# Substitutions in a minibinder against a DMP19 domain protein

The target is the DNA mimic protein DMP19 C-terminal domain-containing protein from Undibacterium.

Target sequence: MSASNLQNAIASQLSQWLAMSNTGDWQTLASTDAPHLPYLLAARFDHDVRQGGFAQFLYNMNGHLLAQIEDMLIAANAHVAHDFYVQAISLCLKNKADYQRFLASNYTDANALKDELHLLSIAYLGKKVDFQTEAHVFLVSGLPA

Starting binder sequence: MSEVERVAEKYRPEFESEEEFELFKKRFKKYVELFGIDEDEVELGIKARRSVLNAVKGKSYEL

Predicted starting complex, target first:
């Protein structure tokens, strides 16, 4: 399989995992102990962070599976993504009232934590190494045989 | 002993070493502090961790 075909297979699989992750009920999805969970989390992380940064991702997760996201990033050897994710979580912990308000309000409502998360996201997305590159071996391991 | 730690003790055998288990508990507690996770969420977190480890077959120390 050529490198271009392998990357196309990864991109296609991430799209399918993303579609599978598009439930409104992360607890139900995760409670089945599905063997796909880490890959569903990877697809959601990759997509949401690229589309709207950590603010959009954290808003969509709505407080669910945040520890499991970190576990996935460690297992995937996604060191740059992991470092920035930990910084995003640290911002939330430092500003817990704003975090709770952010989740409870409309995404477009003003929120100082959201602004800080956007600045962090700009720094992350400006890195030359992106999540798919860092997690390549992990993502390949999830492809169908 | 916190509620997280009490629930996690049921799953000590899932971990290869005491060091690995303590690191898991320490990391998981920050998320409980952030959002407030009940016993079912702790158990879900442990099961999700198992799924991740099985998928990559990595070293337990690298969690």
């Amino acid at each position: 399989m050529s490198a271009s075909n392998l990357q196309n297979a990864i991109a296609s699989q991430l799209s399918q995992w993303l579609a599978m992750s598009n439930t409104g009920d992360w607890q139900t999805l995760a409670s089945t102990d599905a063997p796909h969970l880490p890959y569903l989390l990877a697809a959601r992380f990759d997509h949401d962070v690229r589309q709207g940064g950590f603010a959009q991702f954290l808003y969509n997760m709505n407080g669910h599976l945040l520890a499991q996201i970190e576990d996935m990033l460690i297992a995937a050897n996604a060191h740059v993504a992991h470092d920035f994710y930990v910084q995003a979580i640290s911002l939330c912990l430092k500003n817990k009232a704003d975090y709770q308000r952010f989740l409870a309000s409309n995404y477009t409502d003003a929120n100082a934590l959201k602004d800080e998360l956007h600045l962090l996201s700009i720094a992350y997305l400006g890195k030359k190494v992106d999540f798919q590159t860092e997690a390549h071996v992990f993502l390949v391991s999830g492809l169908p045989a | 002993m916190s509620e997280v730690e009490r629930v996690a003790e049921k799953y000590r055998p899932e971990f290869e070493s005491e060091e690995e288990f303590e690191l898991f508990k320490k990391r998981f507690k920050k998320y409980v502090e952030l959002f407030g996770i009940d016993e079912d969420e702790v158990e879900l977190g442990i099961k999700a961790r198992r799924s991740v480890l099985n998928a990559v077959k990595g070293k337990s120390y690298e969690l």

Every structure and outcome here is a computed prediction, and none is a laboratory measurement.

## Trial 1: F35Y

Binder F35, in helix 2, packs against target G63 and Y99. If the starting design acquires F35Y, which way does predicted binding move?

Result: Downward, most likely. The variant has no reliable pose, perhaps because the added hydroxyl is hard to accommodate where a nonpolar ring sat.

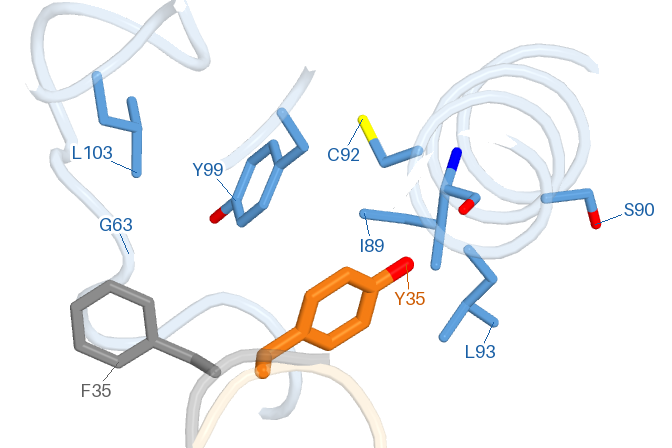
F35Y overlaid on the earlier pose near target G63 and Y99, with the old side chain gray, the new one orange and target residues blue. Here and below, any dashes link polar atoms that lie close in one sampled model; the discussion ignores those that don't recur across predictions.

## Trial 2: L34K

Binder L34, in helix 2, rests on target I89, C92, L93 and Y99. Is L34K tolerated without loss of predicted affinity?

Result: No, predicted affinity falls, and the binder's placement becomes uncertain. A charge probably suits this hydrophobic patch poorly.

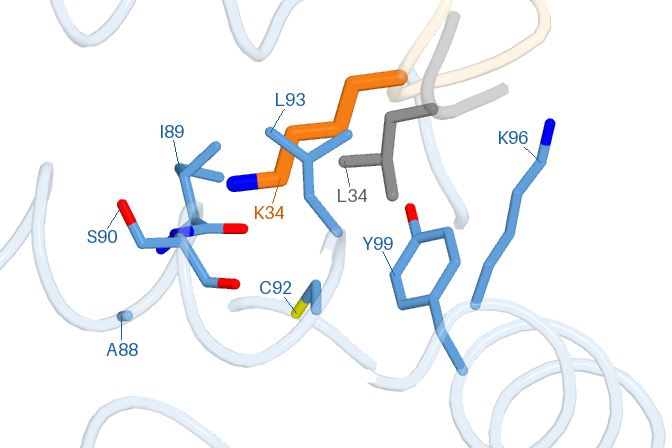
L34K overlaid on the earlier pose near target I89, C92, L93 and Y99.

## Trial 3: R27Y + L34I

In helix 2, binder R27 touches target E70 and I74 and forms a salt bridge with D71, while binder L34 occupies the hydrophobic patch. Is R27Y + L34I a predicted improvement or regression over the starting design?

Result: A regression, with no convincing complex. Either the lost charge or isoleucine's different branching could be responsible.

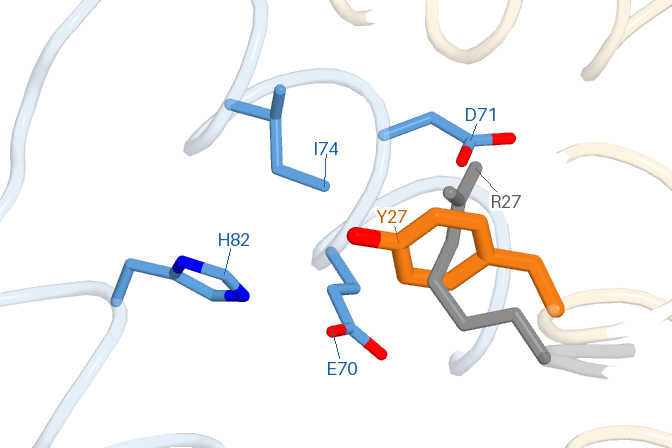
R27Y overlaid on the earlier pose near target E70, D71 and I74.

## Trial 4: K30A

Binder K30, in helix 2, forms a salt bridge with target E70. Where does K30A take predicted binding?

Result: Upward, and K30A is carried forward. The alanine only grazes target L93, but binder D40's backbone now hydrogen-bonds to target Q27, and binder E41 packs against and hydrogen-bonds to target H64. Binder R27, F28 and L44 lose packing on target I74, A67 and A30, respectively. The shorter side chain may let the binder settle into a better position.

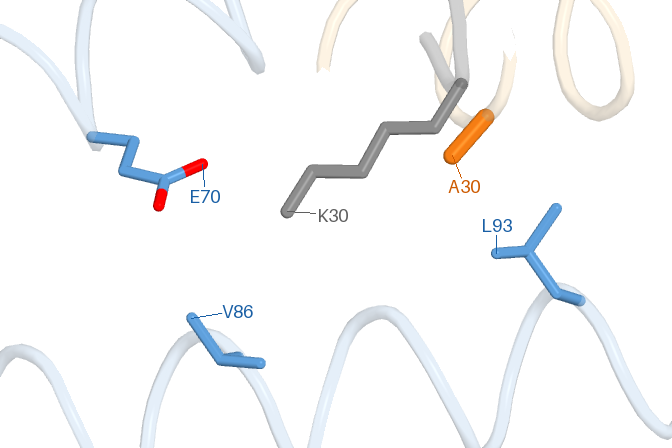
K30A with target E70, V86 and L93.

## Trial 5: Y31R

Binder Y31, in helix 2, packs on target L66, A67 and I89 and hydrogen-bonds to E70. Does predicted affinity survive Y31R?

Result: No, it drops sharply, and no dependable pose emerges. In this sequence, arginine apparently cannot make up for the ring's packing.

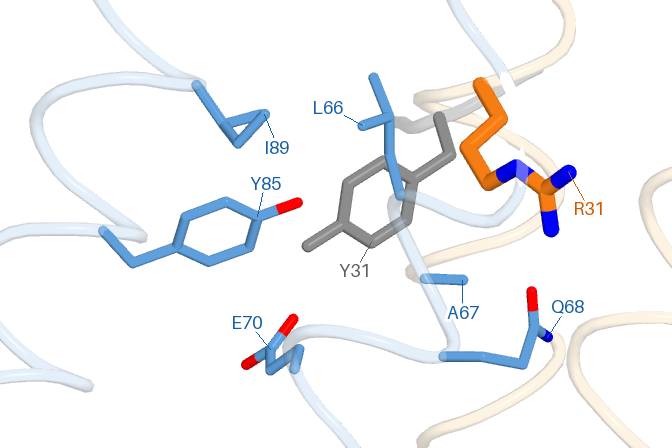
Y31R overlaid on the earlier pose near target L66, A67, E70 and I89.

## Trial 6: E33Y

Binder E33, in helix 2, only brushes target L93 and K96. Does E33Y improve on the best design so far in modelled binding, or regress?

Result: It regresses badly, leaving the pose uncertain. Such light contacts do not explain the loss, though the ring's bulk may play a part.

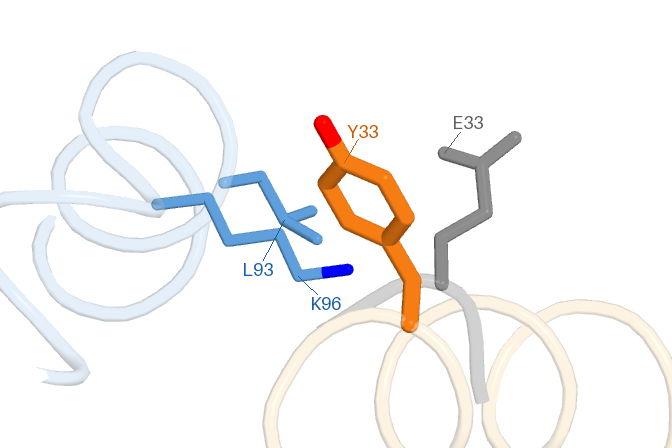
E33Y with target L93 and K96.

## Trial 7: E14R + Y31R

Binder E14, in helix 1, has no lasting target contact, and binder Y31 still meets target L66, A67, E70 and I89. If the best design so far acquires E14R + Y31R, which way does predicted binding go?

Result: Strongly upward, and both substitutions are kept. Binder R31 hydrogen-bonds to the backbone of target G63, while binder R14 makes no steady contact. Binder R27 trades target E70 for A67, binder E33 forms a salt bridge with target K96, and binder L34 trades target C92 for K96.

Y31R alone does much worse, so E14R matters in this pairing, perhaps through the binder's fold or overall charge. The contacts do not show how, and E14R is not tested alone.

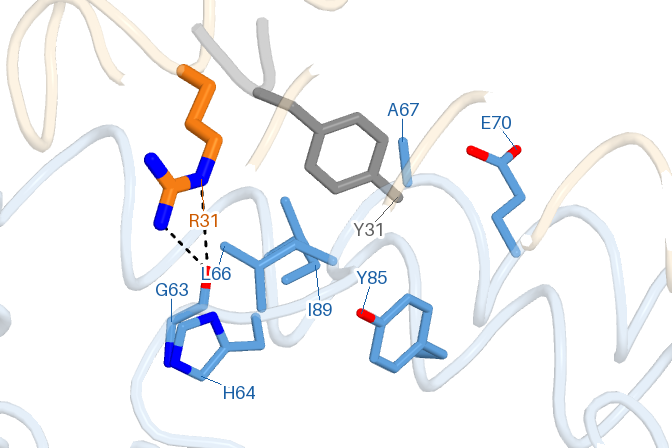
Y31R with target G63, L66, A67 and E70.

## Trial 8: L44K

Binder L44, in helix 3, packs against target W26, Q27 and L65. Can it take L44K with no cost in predicted affinity?

Result: No, the predicted loss is large, and the binder finds no clear placement. The tryptophan and leucine it faces probably need a nonpolar partner.

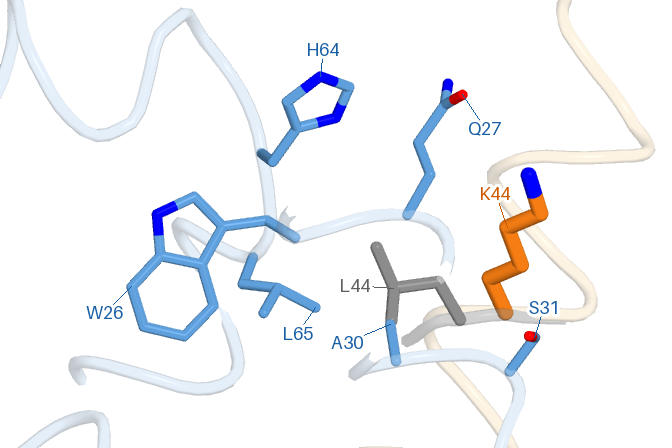
L44K with target W26, Q27 and L65.

## Trial 9: L44R

Binder L44 again starts against target W26, Q27 and L65. Is L44R a step forward or back in computed binding?

Result: A long step back. Of the three partners, arginine keeps only Q27. Binder E41 loses packing on target H64, and binder K47 loses target A30 and S31. New polar contacts, including a salt bridge from binder R27 to target E70, do not compensate. As with lysine, a charge seems a poor replacement for hydrophobic packing.

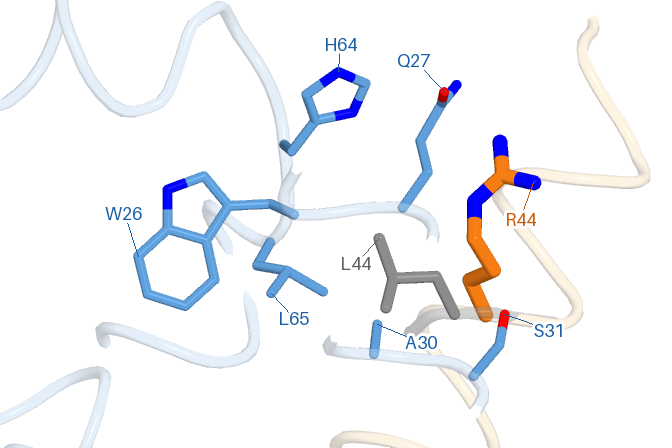
L44R with target W26, Q27 and L65.

## Trial 10: E41L + R49W

In helix 3, binder E41 packs on target H64 and hydrogen-bonds to it and to the L65 backbone. Binder R49 packs and forms a salt bridge with target D71. How would E41L + R49W shift predicted binding?

Result: Steeply downward, with no trustworthy pose. Both substitutions remove polar interactions, and their effects cannot be separated.

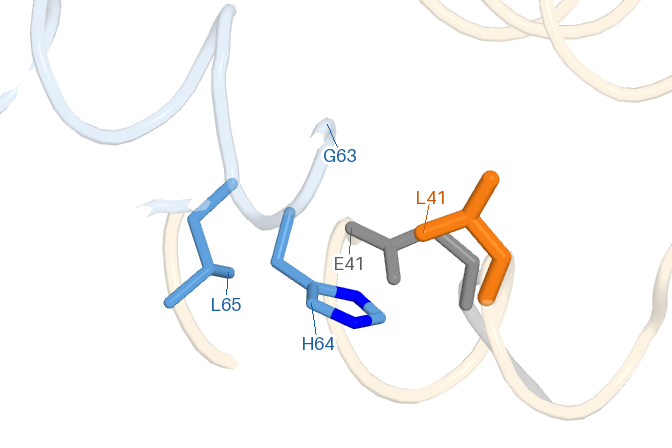
E41L overlaid on the earlier pose near target G63, H64 and L65.

## Trial 11: E41H

Binder E41 holds the target loop at H64 and L65. Is E41H tolerated in the prediction?

Result: Yes, predicted affinity is about unchanged, and E41 stays. Histidine loses the hydrogen bond to target H64 but keeps the packing and the bond to the L65 backbone. Fit and hydrogen bonding seem to matter more here than negative charge.

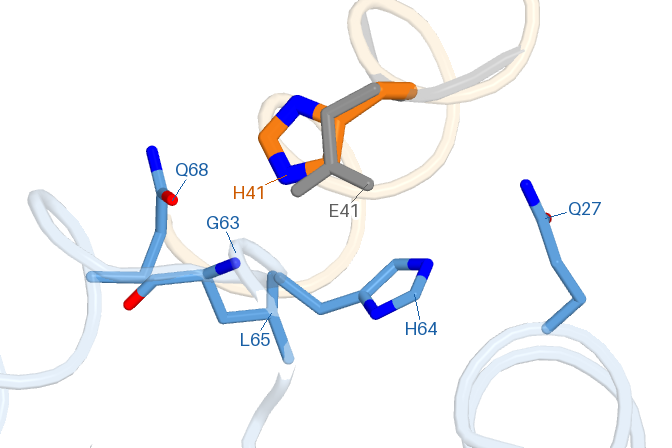
E41H with target H64 and L65.

## Trial 12: R27P

Binder R27 packs on target A67 and forms a salt bridge with D71. Is R27P an improvement or a regression in predicted binding?

Result: A large regression. Proline still touches A67, but the salt bridge is gone. Binder E41 also loses its bond to the target L65 backbone, and binder K47 its packing on target A30. The missing charge and proline's tendency to distort helices may both contribute.

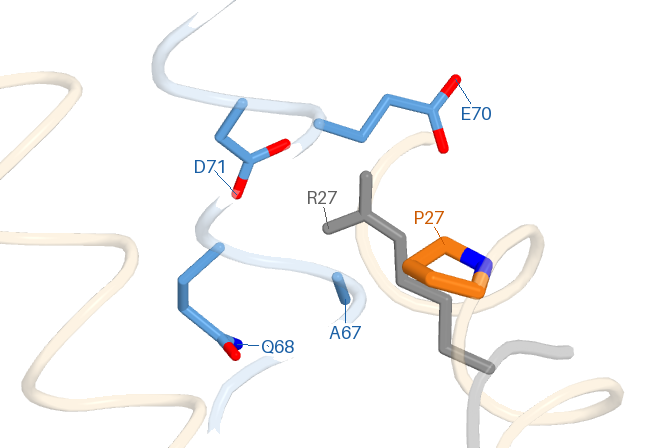
R27P with target A67, E70 and D71.

## Trial 13: L63V

Binder L63, at the end of the terminal loop, touches target V140. Which way does L63V move modelled binding?

Result: Probably nowhere, so L63 remains. Valine makes no steady target contact, suggesting that this tail contributes little.

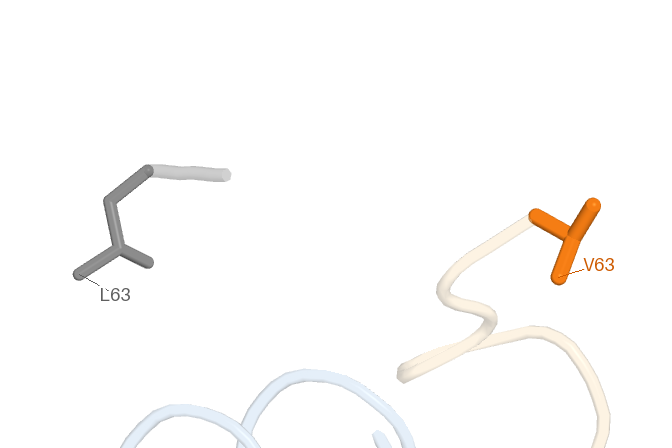
L63V with the old binder overlaid on the new pose and no target residue near enough to draw.

## Trial 14: A48T

Binder A48, in helix 3, packs on target Q68. Does predicted affinity hold up under A48T?

Result: Yes, it is roughly unchanged, and A48 is retained. Threonine touches target L37 and L65 as well as Q68. There seems to be room for a slightly larger residue, but no reward for it.

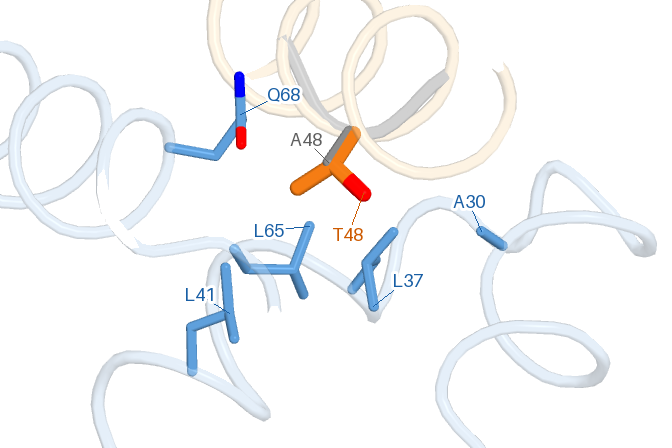
A48T with target L37, L65 and Q68.

## Trial 15: S51L

Binder S51, in helix 3, hydrogen-bonds to the backbone of target A34 and packs on L37 and P38. Is S51L better or worse in predicted binding?

Result: Neither, and S51 stays. Leucine packs on all three residues, which may offset the lost hydrogen bond. Binder K47 switches its hydrogen bond from target S31 to the A30 backbone, and binder A55 loses target Y39.

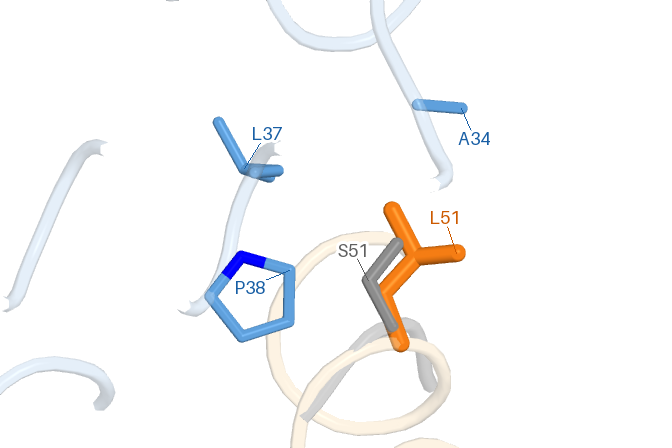
S51L with target A34, L37 and P38.

## Trial 16: K47G

Binder K47, in helix 3, packs on target A30 and hydrogen-bonds to S31. If the best design so far acquires K47G, where does expected binding go?

Result: It stays about flat, so K47 is kept. Glycine has no lasting contact, binder S51 loses target L37, and binder Y61 gains target V137. The lysine's contacts appear dispensable.

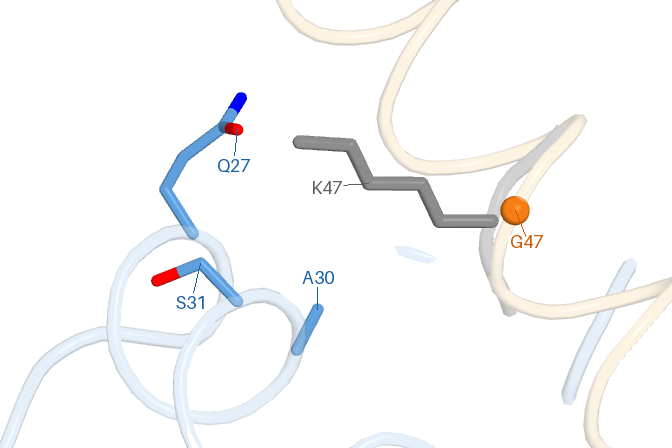
K47G with target Q27, A30 and S31.

## Trial 17: L44F + A48D

Binder L44 sits against target W26, Q27 and L65, and binder A48, one turn along, against Q68. Is L44F + A48D tolerated without loss of predicted affinity?

Result: No, the predicted drop is severe, and the complex has no settled pose. The ring may crowd its site, or aspartate may bury a charge, but neither is tested alone.

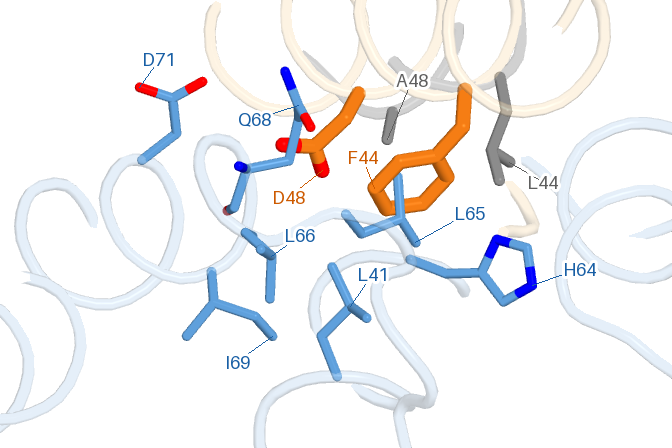
L44F + A48D overlaid on the earlier pose near target L65, Q68 and D71.

## Trial 18: E33P

Binder E33 now forms a salt bridge with target K96. Does E33P advance or set back computed binding?

Result: Neither, and E33 remains. Proline packs on K96, so the salt bridge appears optional. Tyrosine's earlier loss may therefore reflect size more than charge, although it comes from a different sequence background.

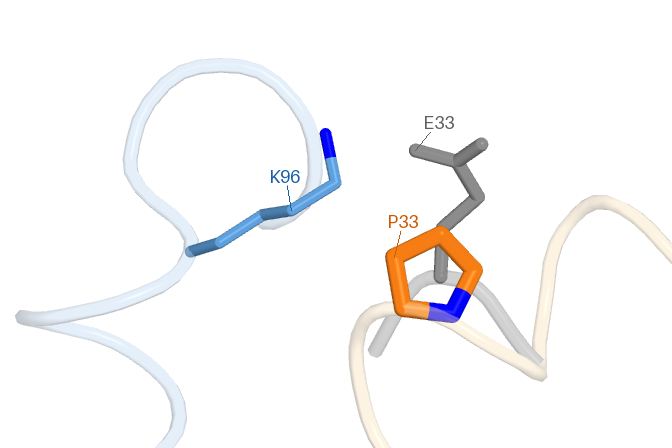
E33P with target K96.

## Trial 19: V52E

Binder V52, in helix 3, packs against target P38, D71 and M72. Which direction does predicted binding take with V52E?

Result: Far downward, with no credible pose. Glutamate probably pays both for entering a largely nonpolar site and for approaching the like charge of target D71.

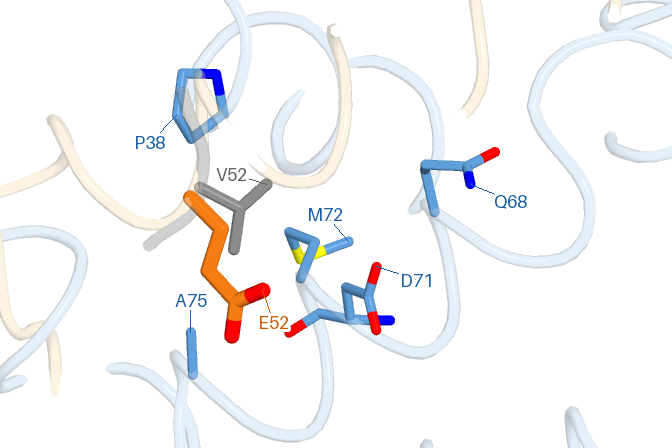
V52E overlaid on the earlier pose near target P38, D71 and M72.

## The overall best design

The best design comes from trial 7 and carries E14R + K30A + Y31R. It is predicted to bind far better than the starting design, with a confidently modelled interface.

Final binder sequence: MSEVERVAEKYRPRFESEEEFELFKKRFKARVELFGIDEDEVELGIKARRSVLNAVKGKSYEL

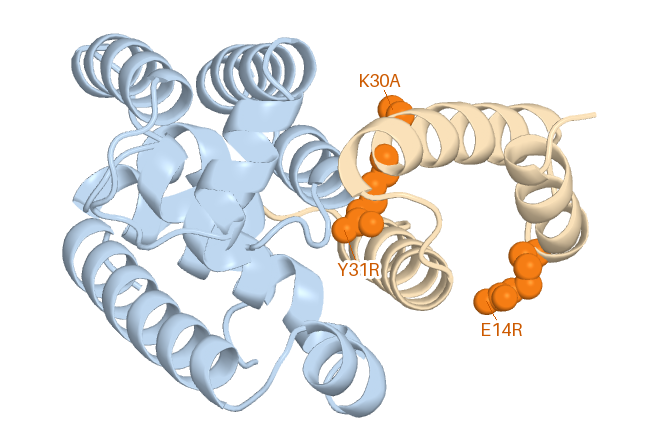
The final complex, with the target pale blue, the binder pale orange and side chains that differ from the start as orange spheres.

## What does this target want from a binder?

The predictions favor hydrophobic anchors on two binder helices. In helix 2, L34 meets target L93, K96 and Y99, and F35 meets target G63, Y99 and L103. In helix 3, L44 covers target W26, Q27 and L65, and V52 meets target P38, D71 and M72.

Around these anchors, the predictions favor arginines at binder positions 27 and 49 facing target D71, though R49 is never changed alone. Binder position 41 suits a hydrogen-bonding side chain, glutamate or histidine, against the target's H64 and L65 loop. Alanine is preferred to lysine at binder position 30, and arginine at 31 is favored only together with R14.

The binder has more freedom at its edges, where E33P, K47G, A48T, S51L and L63V each leave predicted binding about level. The predictions argue against charges at binder positions 34, 44 and 52, tyrosine at 33 or 35, and proline at 27.